# Designing a minibinder against a YopX protein domain-containing protein from Bacteroidota

Target: MKYYKYKWNELRGDQFDNWGFSMWYFEIGEDEFPNRQIEIYDNGKKLKYSQENLDDKYGGLGDQKLDLSEFNEIECTKIEFENNWN

Starting binder: QSEEEIEALLLELYEQAGGRAGQIRTSIRFQRLWAPVAERYSEAEREYIRPIRRRLFARLEREEREAAQ

A model of the two together, with the target as the first chain:
Amino acid sequence: MKYYKYKWNELRGDQFDNWGFSMWYFEIGEDEFPNRQIEIYDNGKKLKYSQENLDDKYGGLGDQKLDLSEFNEIECTKIEFENNWN
Amino acid sequence: QSEEEIEALLLELYEQAGGRAGQIRTSIRFQRLWAPVAERYSEAEREYIRPIRRRLFARLEREEREAAQ
């Protein structure tokens, strides 16, 4: 597993715009697909997705293969990911 | 709602998200566009839609890769 984070500087564009911007955390499998995903919003709201909890009314686990070269600017450790997951 | 109608909806959202397979911006924007739409479906309907979405994304990735050659 590889661990990445990505600061997203756009609002949601829906009724939850007041959550603010978000930091996204990805646990990426060797197949380059998200295995777990965390979204942390400015207001403290935290969304968590996994193979066992694929979606809810706020969104879901990404199911697109990602170009991992886009993560070069921000590193994330497994420890940092797990601290945010828990 | 037929698979064809679902696929057309998903493609429309994908194009609104930026329309490029593998791009993080497209993936994040798609998830945000999908969330309010998905709220109108039951959990069972979302499970029905998921394989349709995966097949669509695999096709788009393949088509975009071939077009870039």

All structures and mutation effects described here came from computation, not from laboratory measurement.

## Round 1: R32M and F57E

On binder helix 2, R32 lay against target W8 and R12 and hydrogen-bonded to the target's L11 backbone. On helix 3, F57 rested on target D63 and Q64.

The model judged the pair less likely to bind, and the starting design stayed. No reliable pose emerged, though placing glutamate near the acidic D63 may have caused repulsion.

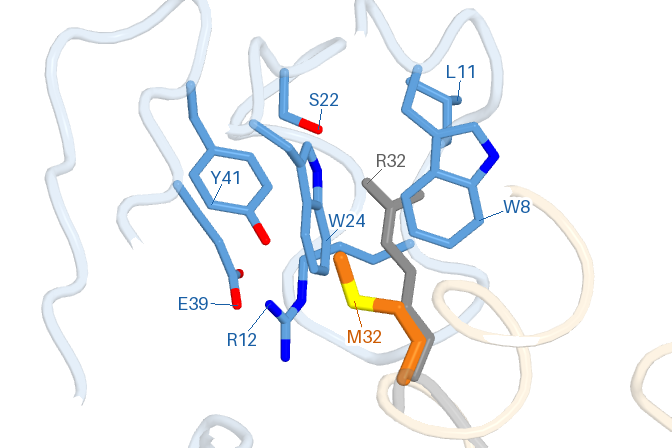
R32M near target W8, L11 and R12, with the old side chain gray, the new one orange and target residues blue. Each close-up shows one of several predicted models, with close polar atoms joined by dashes; the text follows the consensus of the predictions, so the two can differ.

## Round 2: Q23S and I28F

Binder loop residue Q23 grazed target E70, while I28 on helix 2 sat against target Y6, W8 and W24.

Predicted binding was about the same, so neither mutation was kept. F28 also reached target F26, suggesting that this aromatic patch accepted a larger hydrophobic residue without rewarding it.

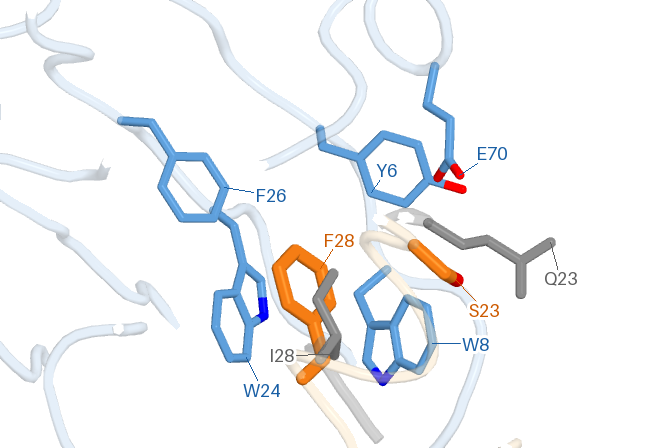
I28F and Q23S with target Y6, W8, W24, F26 and E70.

## Round 3: F57Y

This mutation added a hydroxyl to the binder ring lying on target D63 and Q64.

The modelled chance of binding hardly moved, and F57 stayed. Tyrosine covered the same residues without forming a hydrogen bond.

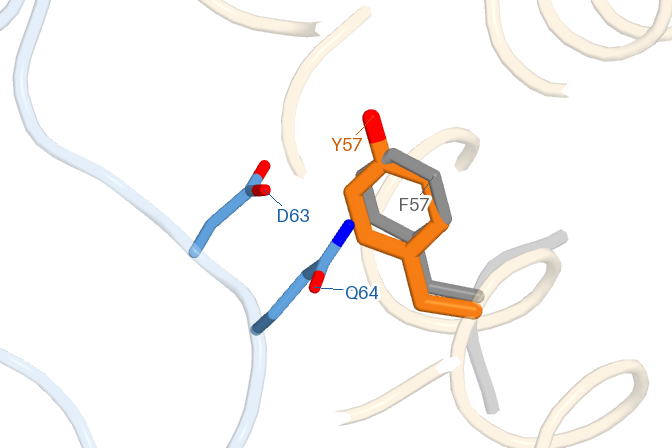
F57Y beside target D63 and Q64.

## Round 4: F57W

Next, tryptophan replaced the phenylalanine over target D63 and Q64.

By the model, this design was more likely to bind, and it became the running best. W57 preserved the packing and hydrogen-bonded to D63. Its indole NH probably offered a donor that phenylalanine lacked and tyrosine did not place suitably.

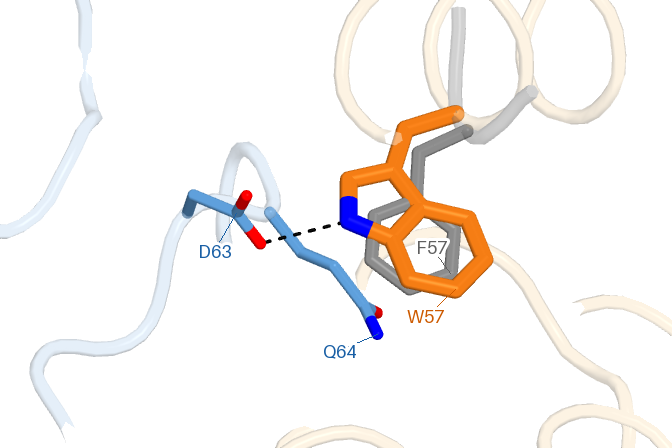
F57W beside target D63 and Q64.

## Round 5: Q31H and W57F

Q31, on binder helix 2, hydrogen-bonded to target Q37 and touched target G62. Binder W57 held its bond to target D63.

Binding became less likely in the model, and both mutations were dropped. H31 still touched G62, but both hydrogen bonds disappeared, and either loss could have mattered.

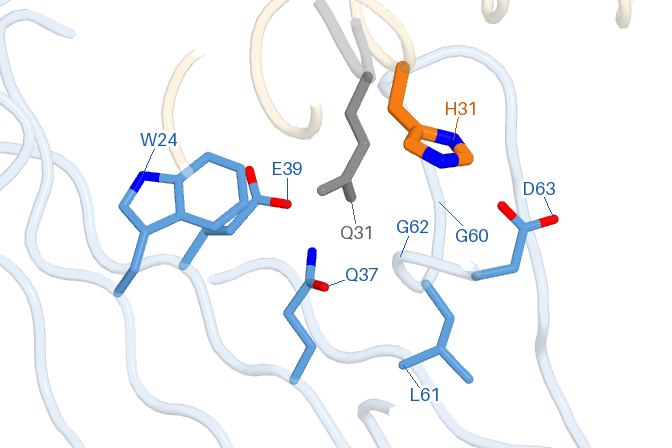
Q31H with target Q37, G62 and D63.

## Round 6: G22P and I24L

The binder's loop residue G22 formed a backbone-to-backbone hydrogen bond with target D67. Nearby on helix 2, I24 nestled against target Y6, E70 and F71.

The variant was predicted to be far less likely to bind and was discarded. The D67 bond vanished, as expected for proline, which has no backbone NH. L24 shifted toward target F26, P34 and L66, and contacts changed along both binding helices, so the damage could not be assigned to one mutation.

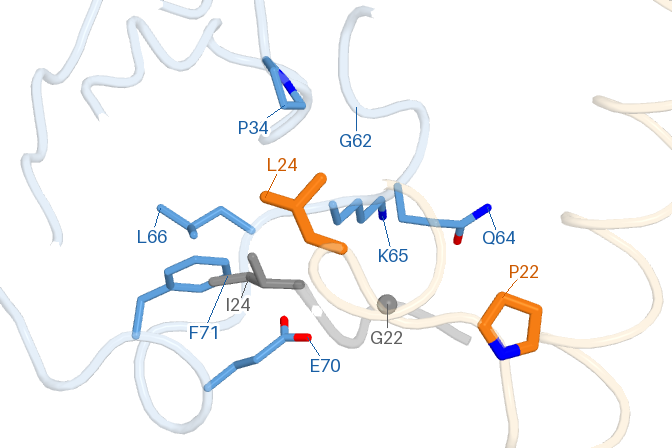
G22P and I24L near target P34, Q64, L66 and F71, with the old binder laid onto the new pose.

## Round 7: Q31E and A58E

Binder Q31 bonded to target Q37 and touched G62, whereas A58 on helix 3 had no consistent target partner.

Together, the glutamates made binding more likely by the model, giving a new running best. E31's contacts did not explain this: it lost the Q37 bond and sat near the similarly charged target D63. E58 made no steady contact. The benefit may have been indirect, since binder R50 gained a salt bridge to D63 and hydrogen bonds to the target backbone at L54 and L61.

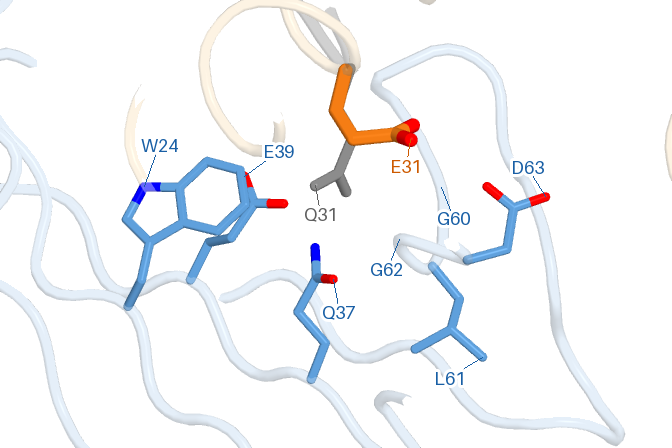
Q31E with target Q37, L61, G62 and D63.

## Round 8: A35H and W57A

A35, on binder helix 2, touched target Y58, while W57 covered target D63 and Q64.

The model rated this combination less likely to bind, and it was set aside. H35 bonded to the target's K57 backbone, but A57 reached only Q64. Losing the indole plausibly outweighed the added contacts.

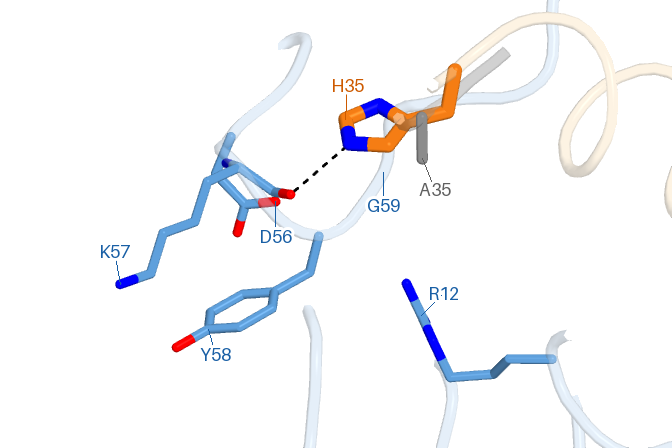
A35H beside target K57, Y58 and G59.

## Round 9: E39Q and W57F

Binder E39, on helix 2, only brushed target K57. Binder W57 donated its hydrogen bond to target D63.

The predicted likelihood of binding was essentially unchanged, so the running best stood. F57 lacked the D63 bond, but Q39 gained one to the target's D56 backbone, perhaps compensating.

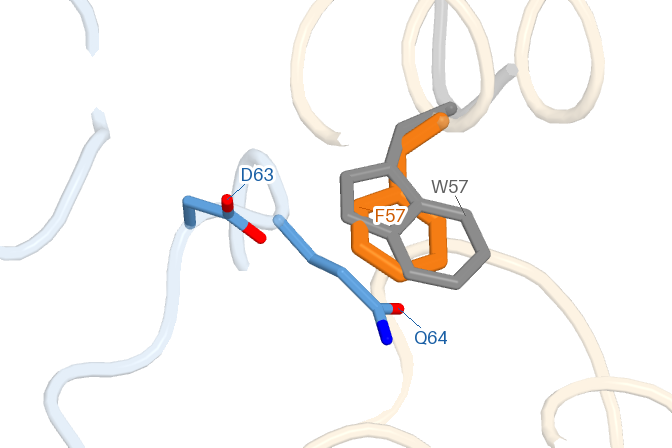
W57F beside target D63 and Q64.

## Round 10: G22S

Serine replaced the binder glycine whose backbone paired with target D67.

This alone left the design far less likely to bind in the model, and glycine stayed. S22 lost the backbone bond and merely skimmed target D67 and E70. Since proline also broke that bond, the loop probably needed glycine's small size or unusual backbone angles.

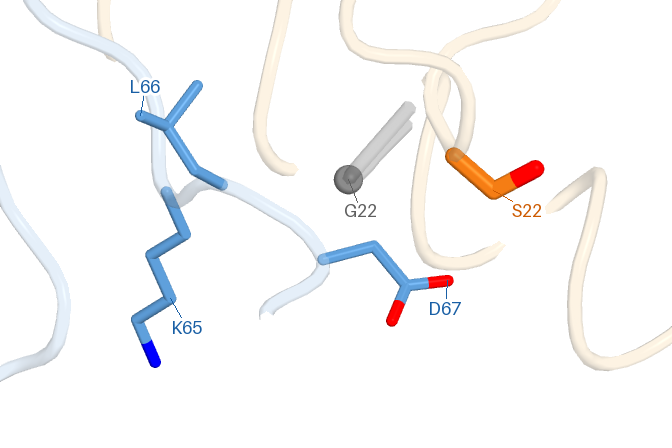
G22S beside target K65, L66 and D67.

## Round 11: E31Q and W57F

These mutations restored starting residues at binder E31, which touched target G62, and W57, which bonded to target D63.

Modelled binding became less likely, and neither reversal was kept. Q31 regained its bond to target Q37, but binder R50 lost its links to D63 and the target's L54 backbone. With the tryptophan bond gone too, a looser hold on D63 was a plausible cause.

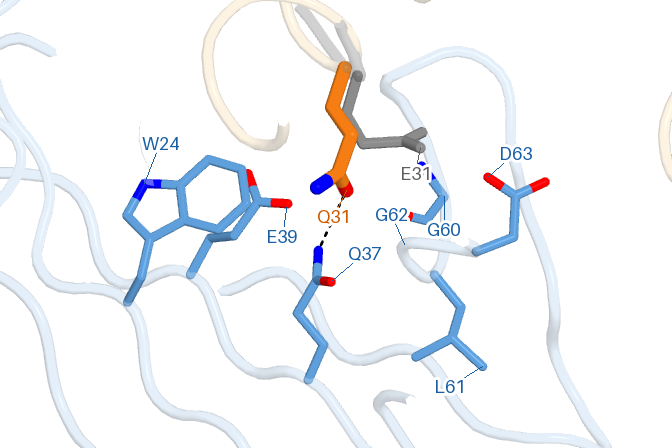
E31Q with target W24, Q37, G62 and D63.

## Round 12: R50Y

From binder helix 3, R50 formed salt bridges with target D55 and D63 and hydrogen bonds with the target backbone at L54 and L61.

Tyrosine made binding far less likely, according to the model, and was rejected. Y50 engaged only D55. A neutral ring apparently could not replace arginine's charge and spread of hydrogen-bond donors in this acidic loop.

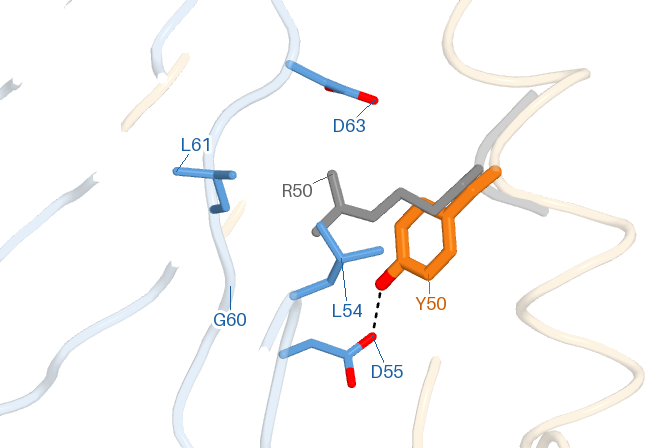
R50Y among target L54, D55, L61 and D63.

## Round 13: Q23H and A35H

Binder Q23 made glancing contact with target E70, and binder A35 leaned on target Y58.

The double histidine variant came out less likely to bind by the model and was not retained. H23 settled against E70 and H35 again bonded to the target's K57 backbone. However, binder E31 lost target G62 and binder R50 lost its bond to target L54, so the new contacts may have disturbed more useful ones.

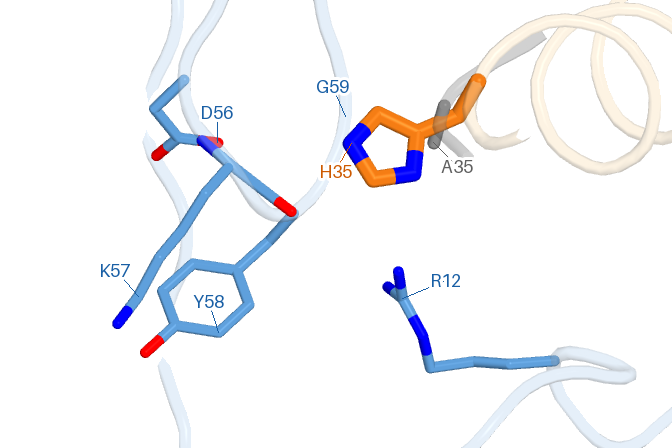
A35H near target K57, Y58 and G59.

## Round 14: L11R and S27V

L11, on binder helix 1, had no lasting target contact. S27, on helix 2, lightly touched target Q64 and L66.

The model found this pair more likely to bind, making it the running best. V27 packed against Q64, while binder I24 gained target F26 and binder R25 gained target Y6. Valine may have seated the helix more snugly, although R11, despite making no steady contact, could have helped through attraction to the acidic target.

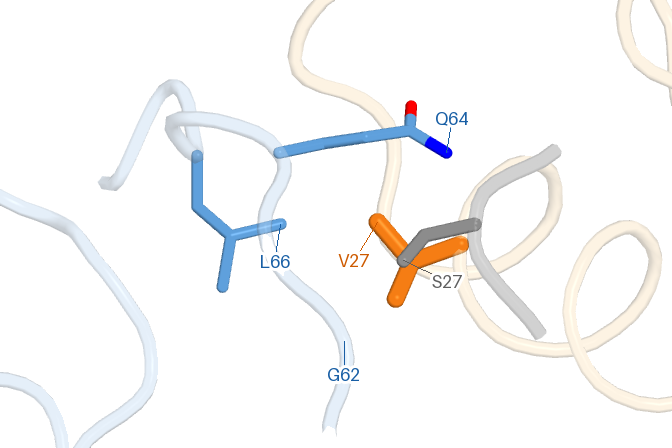
S27V beside target G62, Q64 and L66.

## Round 15: W57F

Binder W57, still bonded to target D63 and resting on Q64, now reverted alone.

The predicted chance of binding fell, so tryptophan stayed. F57 touched both residues without the hydrogen bond, supporting the interpretation from round 4.

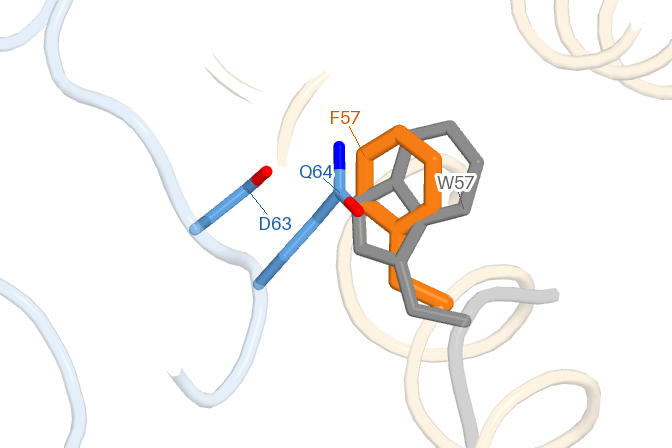
W57F with target D63 and Q64.

## Round 16: R32D and R50K

By now, binder R32 formed a salt bridge with target E39 and hydrogen-bonded to target Y41 and the Y58 backbone. Binder R50 still bridged target D55 and D63.

The result was less likely to bind in the model, and both arginines remained. D32 placed a negative charge near E39, while K50 kept the D55 bridge but lost D63 and the backbone bonds. Either change could have been responsible.

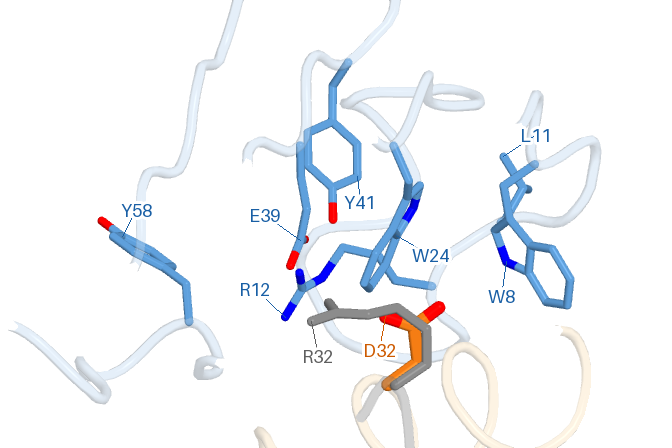
R32D among target R12, W24, E39, Y41 and Y58.

## Round 17: R53A and R54Q

On binder helix 3, R53 formed a salt bridge with target D63, and R54 lay against target F33.

Without these arginines, the design was computed to be far less likely to bind, and the running best stood. The pose was too uncertain to interpret, but losing positive charge opposite an acidic surface was a plausible cause.

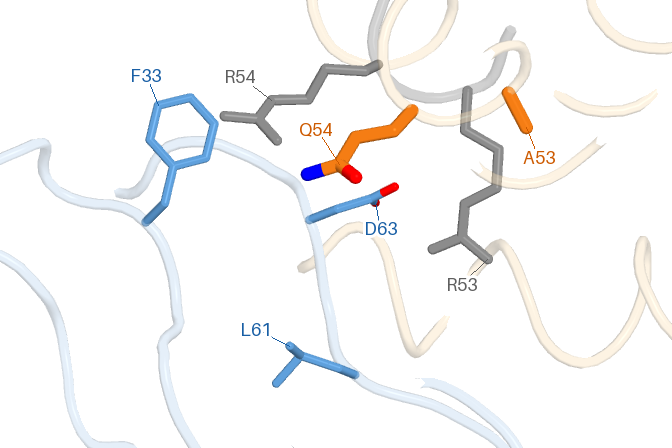
R53A and R54Q near target F33, L61 and D63, with the variant laid onto the earlier design's pose.

## The final design: L11R, S27V, Q31E, F57W and A58E

The overall best carried the mutations from rounds 4, 7 and 14. By the model, it was far more likely to bind than the starting design, and its predicted interface was confident.

Final binder: QSEEEIEALLRELYEQAGGRAGQIRTVIRFERLWAPVAERYSEAEREYIRPIRRRLWERLEREEREAAQ

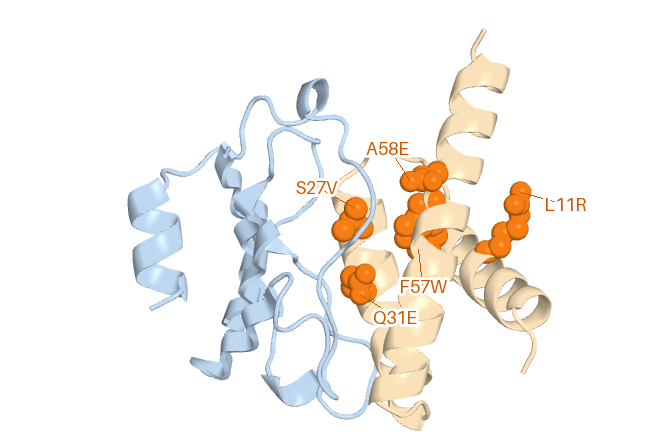
The final complex, with the target pale blue, the binder pale orange and side chains that differ from the start as orange spheres.

## What this target wants from a binder

The predictions favored glycine at binder position 22, pairing with the backbone of target D67, and hydrophobic side chains at 24 and 28 against the target's aromatic patch of Y6, W8, W24, F26 and F71. Binder R25, R29 and R32 bordered that patch, with the latter two pairing with target E10 and E39.

Along the target's acidic loop, they favored arginine at binder position 50, spanning target D55 and D63, and tryptophan at 57, combining packing with a hydrogen bond to D63. Binder R53 and R54 were supported only as a pair, as were E31 with E58 and V27 with R11.

The model argued against replacing G22, removing the interface arginines or shrinking W57. Extra contacts alone, such as those of binder F28 or H35, did not ensure better predicted binding.